# Shaping a nanobody against thioredoxin

The target was a bacterial thioredoxin: MISEIKDTNFAEIIKSSSEPVVVDFWASWCGPCKMLAPVIDEISGEIGDKAKFFKLNVDENPVTSTQYKIASIPTVMVLKNGEVVDTLVGFRPKDAIKSVIEKHI

The starting nanobody, numbered sequentially along its chain, was: EVQLVESGGGLVQPGGSLTLSCAASGFSISSYIMAWYRQAPGKKRELVAGISSSGITAYMDSVKGRFTISRDNAKNSVYLQMNSLRAEDTAVYYCARYYDIYSAREEDIHWGQGTLVTVSS

Modelled complex:
Amino acid sequence: MISEIKDTNFAEIIKSSSEPVVVDFWASWCGPCKMLAPVIDEISGEIGDKAKFFKLNVDENPVTSTQYKIASIPTVMVLKNGEVVDTLVGFRPKDAIKSVIEKHI
Amino acid sequence: EVQLVESGGGLVQPGGSLTLSCAASGFSISSYIMAWYRQAPGKKRELVAGISSSGITAYMDSVKGRFTISRDNAKNSVYLQMNSLRAEDTAVYYCARYYDIYSAREEDIHWGQGTLVTVSS
């Protein structure tokens, strides 16, 4: 199960992580986000020792959503050393998402 | 009385375009999540596109890149631009208002009457 990240701790988690950080931006009304969630869980079970996985609810966390200019959900964002290194907008199959994340491990 | 009135449906050939409109009355859409759903014969009603009060959008995978949801709070209206239409897009399309950003349960959604889109060669 992937931990939530929030406006209150986003900067701290990103700054303190030596591994790539993967953030799934979602909302409760977003059907495609709900379809993506188990895909991300599966990936985290396979490579979770090499990257940290979080989810962020965009309705509850407007500061972070605005800061990173999230315009459409789902969005999977990969951060490394405090910087965004990749972004996937929209639903994607498992292999596509995993390949993008593995580029930064 | 809360009402959502859809318009713009019709018969169109594959590859064609339609613009659906949803005129809201009895409330202001400005604070609500608004959406378009569709229901094909024999299938469950499914989310096509949604737009939050702040403008964040979501699209089902099969329509991404072809459909665009937008809102005009001044006109109290929501739109769905549908391009590159395919036979599988044939359905009754419903405008929807979510009650609460915290719960997206279907029993909490206020539905319009629907507008039929038929994509046929």

All structures and binding outcomes here were predicted by computation, and none was measured in an experiment.

## CDR3 and the CDR2 backbone

With serine installed in place of Ile101, the nanobody was predicted to be an inferior binder. This CDR3 isoleucine had made a backbone hydrogen bond with the target's Ser28. The variant could not be placed reliably on the target, and because serine keeps the same backbone atoms, that bond did not readily explain the loss.

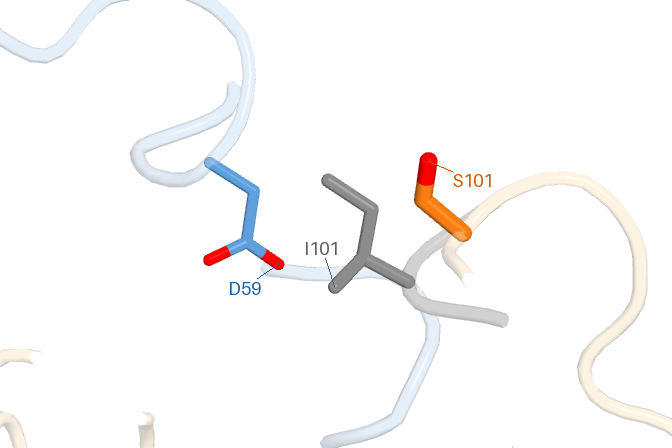
Serine (orange) in place of Ile101 (gray), overlaid on the earlier pose beside the target's Asp59 (blue). Throughout, dashed lines are the polar contacts of just the one model drawn; the text follows the consensus of the predictions, so the two can differ.

Carrying isoleucine in place of Thr57 and serines in place of Ala58 and Ile101, the binder formed a weaker predicted interaction than the incumbent, the best design so far. In CDR2, Thr57 had paired its backbone with the target's Ala71 and Ile73 and hydrogen-bonded to Ser72, while Ala58 had rested against the target's Trp29, Cys30 and Ile73. No dependable pose emerged, and the starting design stayed.

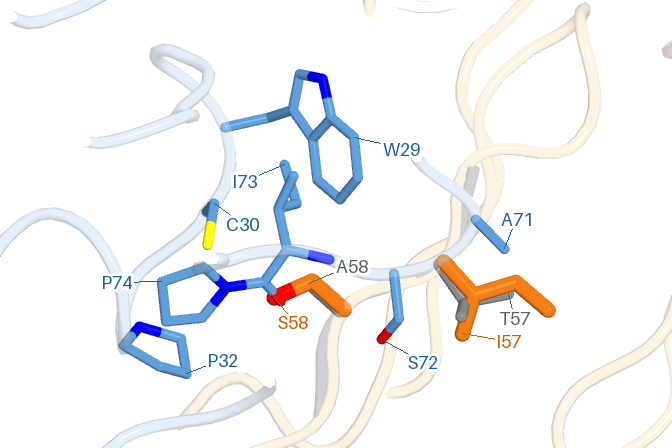
Isoleucine in place of Thr57 and serine in place of Ala58, overlaid on the earlier pose near target Trp29, Ser72 and Ile73.

The next step examined isoleucine in place of Thr57, serine in place of Ala58 and arginine in place of Tyr98. Predicted binding was enhanced, and all three were carried forward. Ile57 kept the backbone pairing but lost the bonds to the target's Ser72. Ser58 kept alanine's packing and added a hydrogen bond to the backbone of the target's Ile73. Arg98 lay against the target's Trp29, as arginine often does with aromatic rings, though without tyrosine's hydrogen bond to that residue's backbone. A potentially repulsive approach between binder Lys64 and target Arg92 also disappeared. No single substitution could be given the credit.

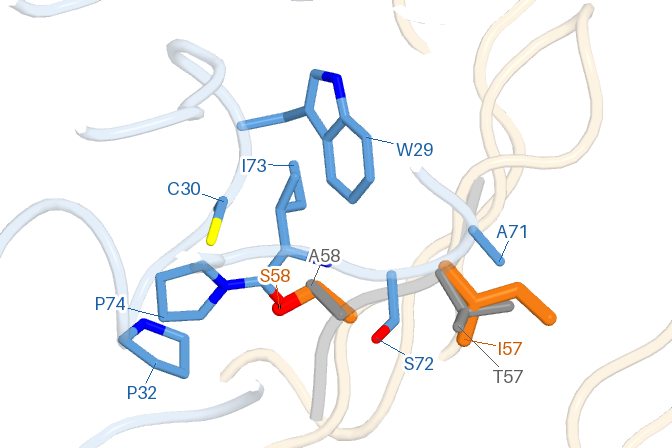
Isoleucine in place of Thr57 and serine in place of Ala58, with target Trp29, Cys30, Ala71, Ser72 and Ile73.

Upon substitution of proline in place of Asp100, the complex was predicted to form about as readily, and the incumbent stayed. The aspartate had sat near the target's Asp59, another negative charge, whereas proline only grazed it. Removing that pairing was apparently not enough on its own.

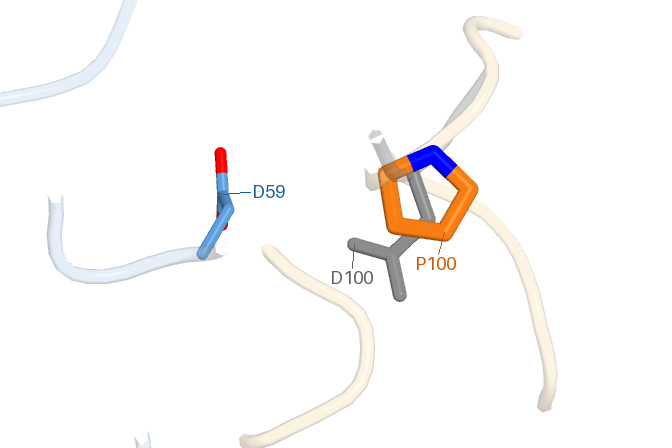
Proline in place of Asp100, beside the target's Asp59.

The binder bearing proline in place of Tyr99 was expected to stick less well than the incumbent. Tyr99 had made no lasting contact with the target, and the variant's position was uncertain, so contacts offered no explanation. Proline restricts the backbone and may have altered the shape of CDR3.

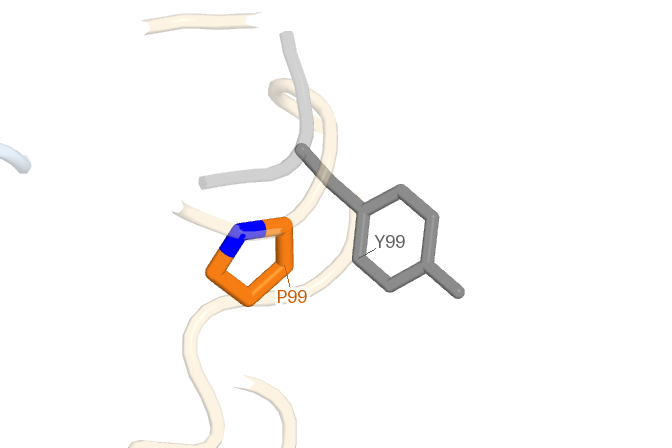
Proline in place of Tyr99, with no target residue near enough to draw.

## CDR2 and the surface around target Trp29 and Ile73

For phenylalanine in place of Ser58, predicted binding deteriorated sharply relative to the incumbent. Serine had fitted against the target's Trp29, Cys30 and Ile73 while hydrogen-bonding to the Ile73 backbone. The variant had no convincing pose, probably because a large ring could not fit that space.

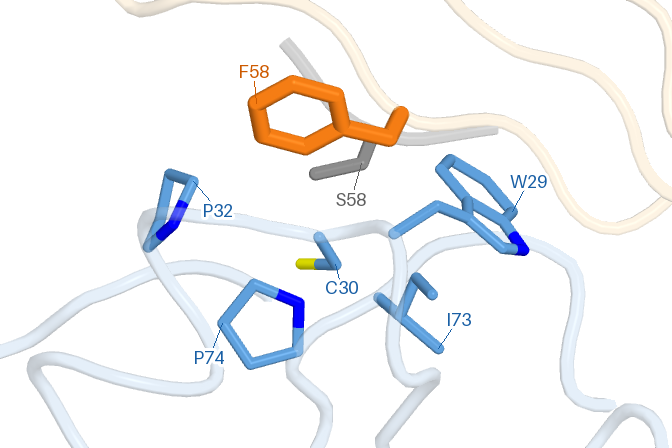
Phenylalanine in place of Ser58, among target Trp29, Cys30, Pro32, Ile73 and Pro74.

With phenylalanines in place of Ser52 and Ile56, and histidine in place of Ser58, the nanobody was predicted to be a far inferior binder. Ser52 had only brushed the target's Trp29 and Asp59, but Ile56 had nestled against the target's Val58, Ser72 and Ile73. The new contacts could not be established. Three larger side chains may have crowded CDR2, with position 58 a likely contributor given the previous step.

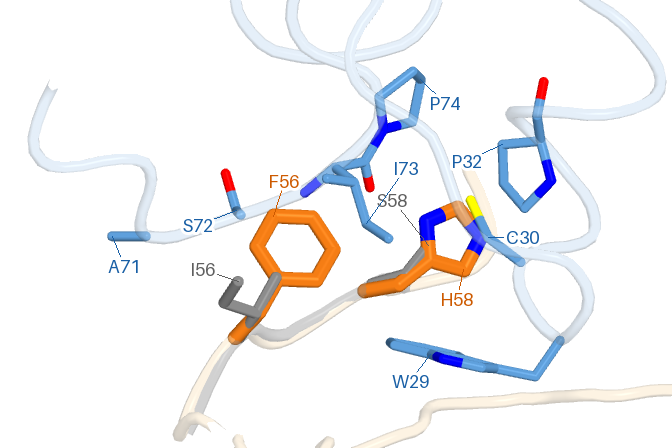
Phenylalanine in place of Ile56 and histidine in place of Ser58, overlaid on the earlier pose near target Trp29, Ser72 and Ile73.

Carrying tryptophans in place of Ile56 and Ile57, the binder formed a much weaker modelled interaction than the incumbent. The first isoleucine had supplied hydrophobic packing, and the second had paired its backbone with the target's Ala71 and Ile73. No trustworthy arrangement was found. Backbone pairing needs a close approach, which two bulky rings plausibly obstructed.

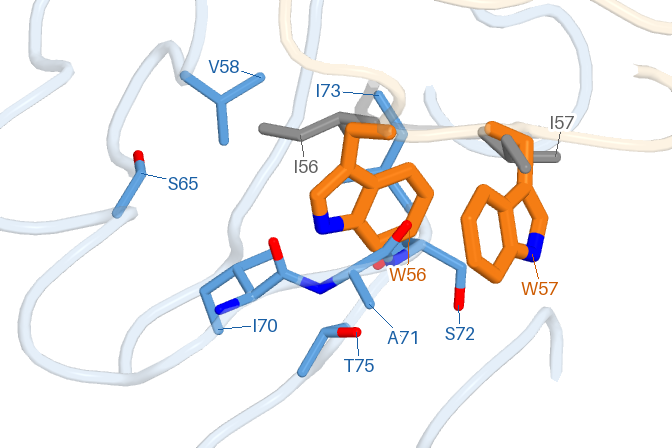
Tryptophans in place of Ile56 and Ile57, overlaid on the earlier pose near target Val58, Ile70, Ala71 and Ile73.

Next came valine in place of Ile33 with alanine in place of Ser58. Predicted binding was essentially unaffected, and neither was kept. In CDR1, valine leaned on the target's Trp29 as isoleucine had. Alanine preserved serine's packing but lost its hydrogen bond to the target's Ile73. Small size may therefore have mattered more than that bond, although the two substitutions could also have offset each other.

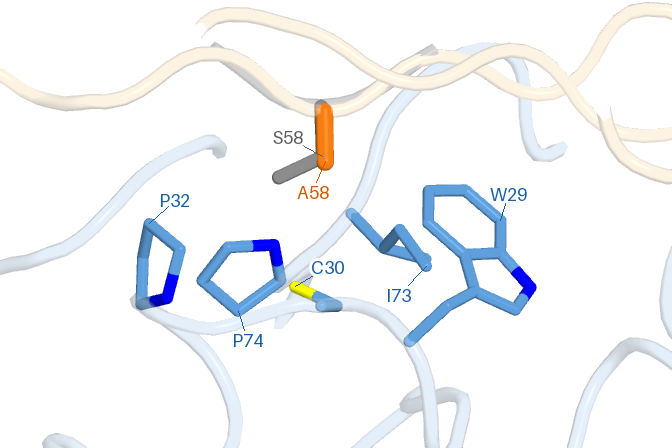
Alanine in place of Ser58, with target Trp29, Cys30 and Ile73.

Upon substitution of tryptophan in place of Ile51, the complex was predicted to form less readily. Ile51 had made only glancing contact with the target's Trp29, and the variant could not be positioned with confidence. This position usually faces into a nanobody's fold, so the extra bulk may have disturbed CDR2 from behind.

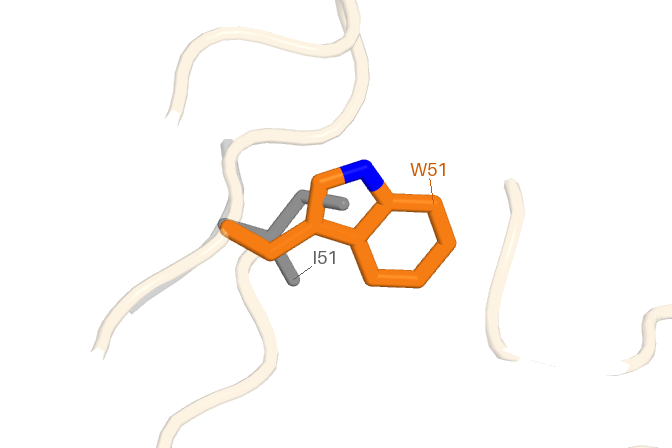
Tryptophan in place of Ile51, with no target residue close enough to show.

The binder bearing valine in place of Ile33, threonine in place of Ile57 and phenylalanine in place of Ala104 was expected to stick worse than the incumbent. Ile33 had packed against target Trp29, Ile57 had paired with the target's backbone, and Ala104 had skimmed target Ser28. The variant's pose was unresolved. Valine and threonine had each maintained contacts in earlier designs, which cast suspicion on phenylalanine without isolating it.

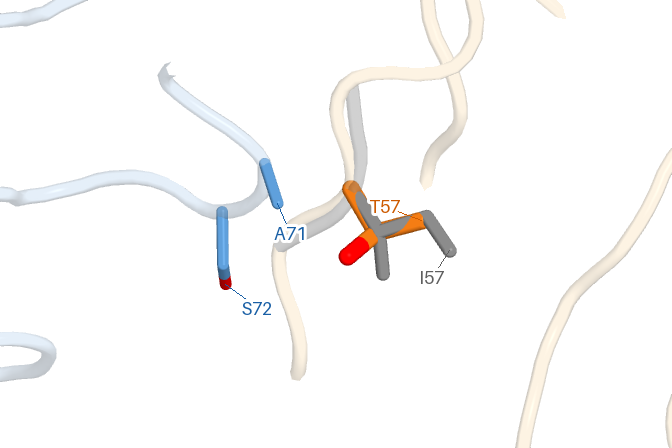
Threonine in place of Ile57, beside target Ala71 and Ser72.

## CDR3, CDR2 and the target's acidic patch

For prolines in place of Tyr99 and Asp100, together with serine in place of Ile101, predicted binding improved, and this design became the incumbent. Neither proline made steady contact with the target, but the negative charge near its Asp59 was gone. Ser101 now packed against that aspartate, which Ile101 had only grazed.

Individually, proline at 100 had been neutral and the other two substitutions harmful, although serine had been tested in the starting design. The prolines may have set a loop shape that suited the small, polar serine.

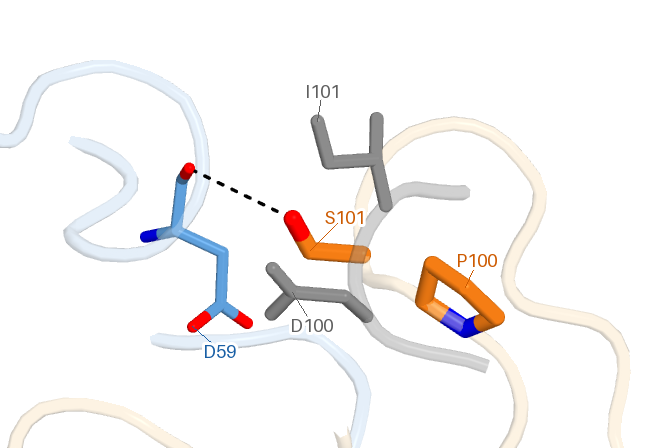
Proline in place of Asp100 and serine in place of Ile101, beside target Asp59.

With isoleucine in place of Ser58, aspartate in place of Tyr59 and valine in place of Ser101, the nanobody was predicted to be a far poorer binder. Ser58 had occupied the site by target Trp29 and Ile73, the binder's Tyr59 had lightly touched target Pro32, and Ser101 had met target Asp59. No reliable complex emerged. The effects could not be separated, but the result again fitted a size limit at binder position 58.

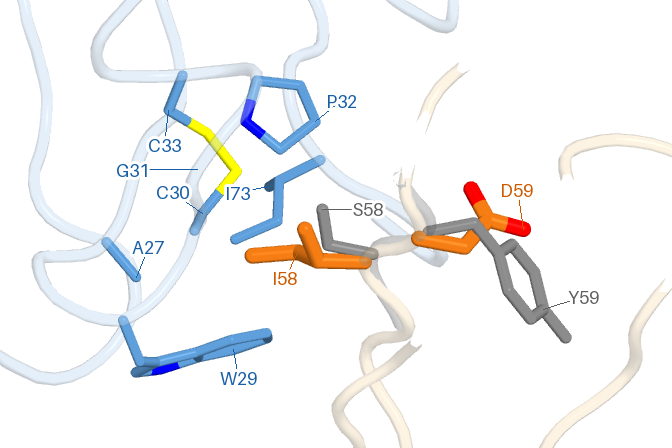
Isoleucine in place of Ser58 and aspartate in place of Tyr59, overlaid on the earlier pose near target Trp29, Pro32 and Ile73.

The following step examined threonine in place of Ser53 and serine in place of Tyr102. Computed binding was enhanced, and both were kept. Position 53 had no steady target contact before or after. Ser102, unlike the tyrosine, packed against the target's Glu60 and hydrogen-bonded to it, and a small hydroxyl is a natural partner for a carboxylate. The binder's Ile56 also gained contact with the target's Ile70. These contacts pointed toward Ser102, though it was not tested alone.

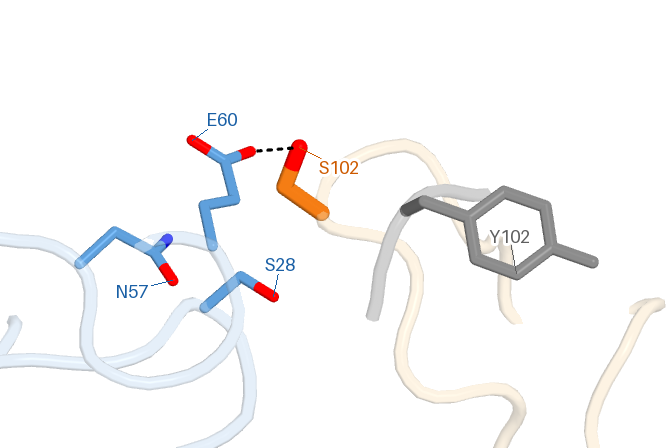
Serine in place of Tyr102, with the old binder overlaid on the new pose near target Ser28, Asn57 and Glu60.

## CDR1 against target Trp29

Upon substitution of lysine in place of Ile33, the complex was predicted to form far less readily. Isoleucine had offered a compact hydrophobic surface to the target's Trp29, and the lysine variant had no well-defined pose. A long, charged side chain was probably costly to bury there.

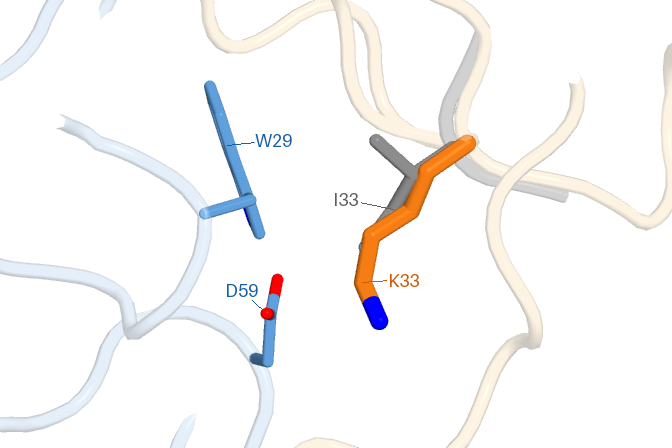
Lysine in place of Ile33, with target Trp29 and Asp59.

The binder bearing valine in place of Ile33 was expected to stick better than the incumbent, and replaced it. Valine kept the packing against the target's Trp29, while the new contacts appeared in CDR3: Pro100 settled against target Asp59, and Ser102 added a backbone hydrogen bond with target Glu60. The shorter side chain may have let the remodelled loop approach more closely. Valine's earlier appearances, which brought no gain, had involved other substitutions and the older CDR3.

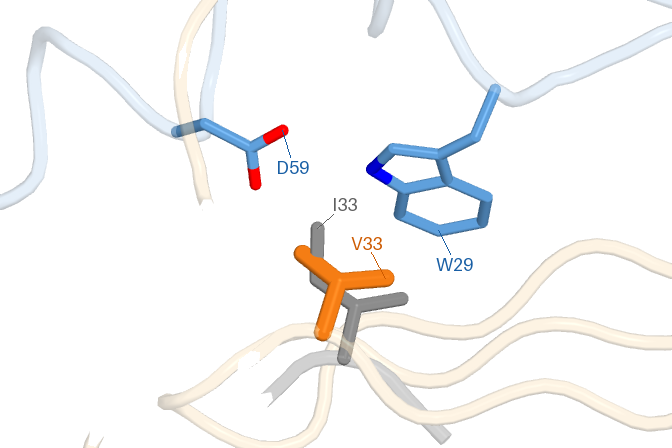
Valine in place of Ile33, with target Trp29 and Asp59.

## The whole interface

The best design overall carried Val33, Thr53, Ile57, Ser58, Arg98, Pro99, Pro100, Ser101 and Ser102. It had a confidently modelled interface and was predicted to bind far better than the starting nanobody.

Its sequence was: EVQLVESGGGLVQPGGSLTLSCAASGFSISSYVMAWYRQAPGKKRELVAGISTSGIISYMDSVKGRFTISRDNAKNSVYLQMNSLRAEDTAVYYCARRPPSSSAREEDIHWGQGTLVTVSS

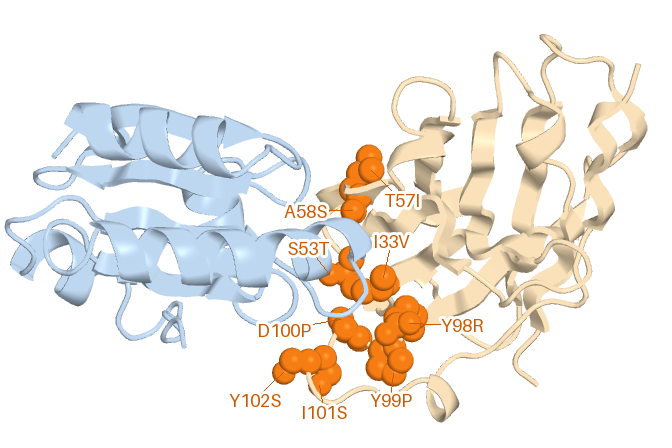
The final complex, with the target pale blue, the binder pale orange and the substituted side chains as orange spheres.

## What this thioredoxin wanted from a binder

The predictions favored a close fit between CDR2 and the target's stretch from Ile70 to Ile73. The binder's Ile56 supplied hydrophobic packing, and position 57 supplied backbone hydrogen bonds, with isoleucine in the best design. Position 58 needed a small side chain, serine or alanine. Around the target's Trp29, the favored design placed a compact hydrophobic valine at 33, alongside framework Leu47, Ser58 and Arg98.

At the target's Asp59 and Glu60, the predictions favored an uncharged stretch of CDR3, with prolines at 99 and 100 and serines at 101 and 102. The first three helped as a group, though none had helped alone.

The predictions argued against lysine at 33, tryptophan at 51 and, most consistently, bulk in the middle of CDR2. Every variant with a large residue at 58 or an aromatic ring at 56 was predicted to bind far worse, although only phenylalanine at 58 was tested by itself.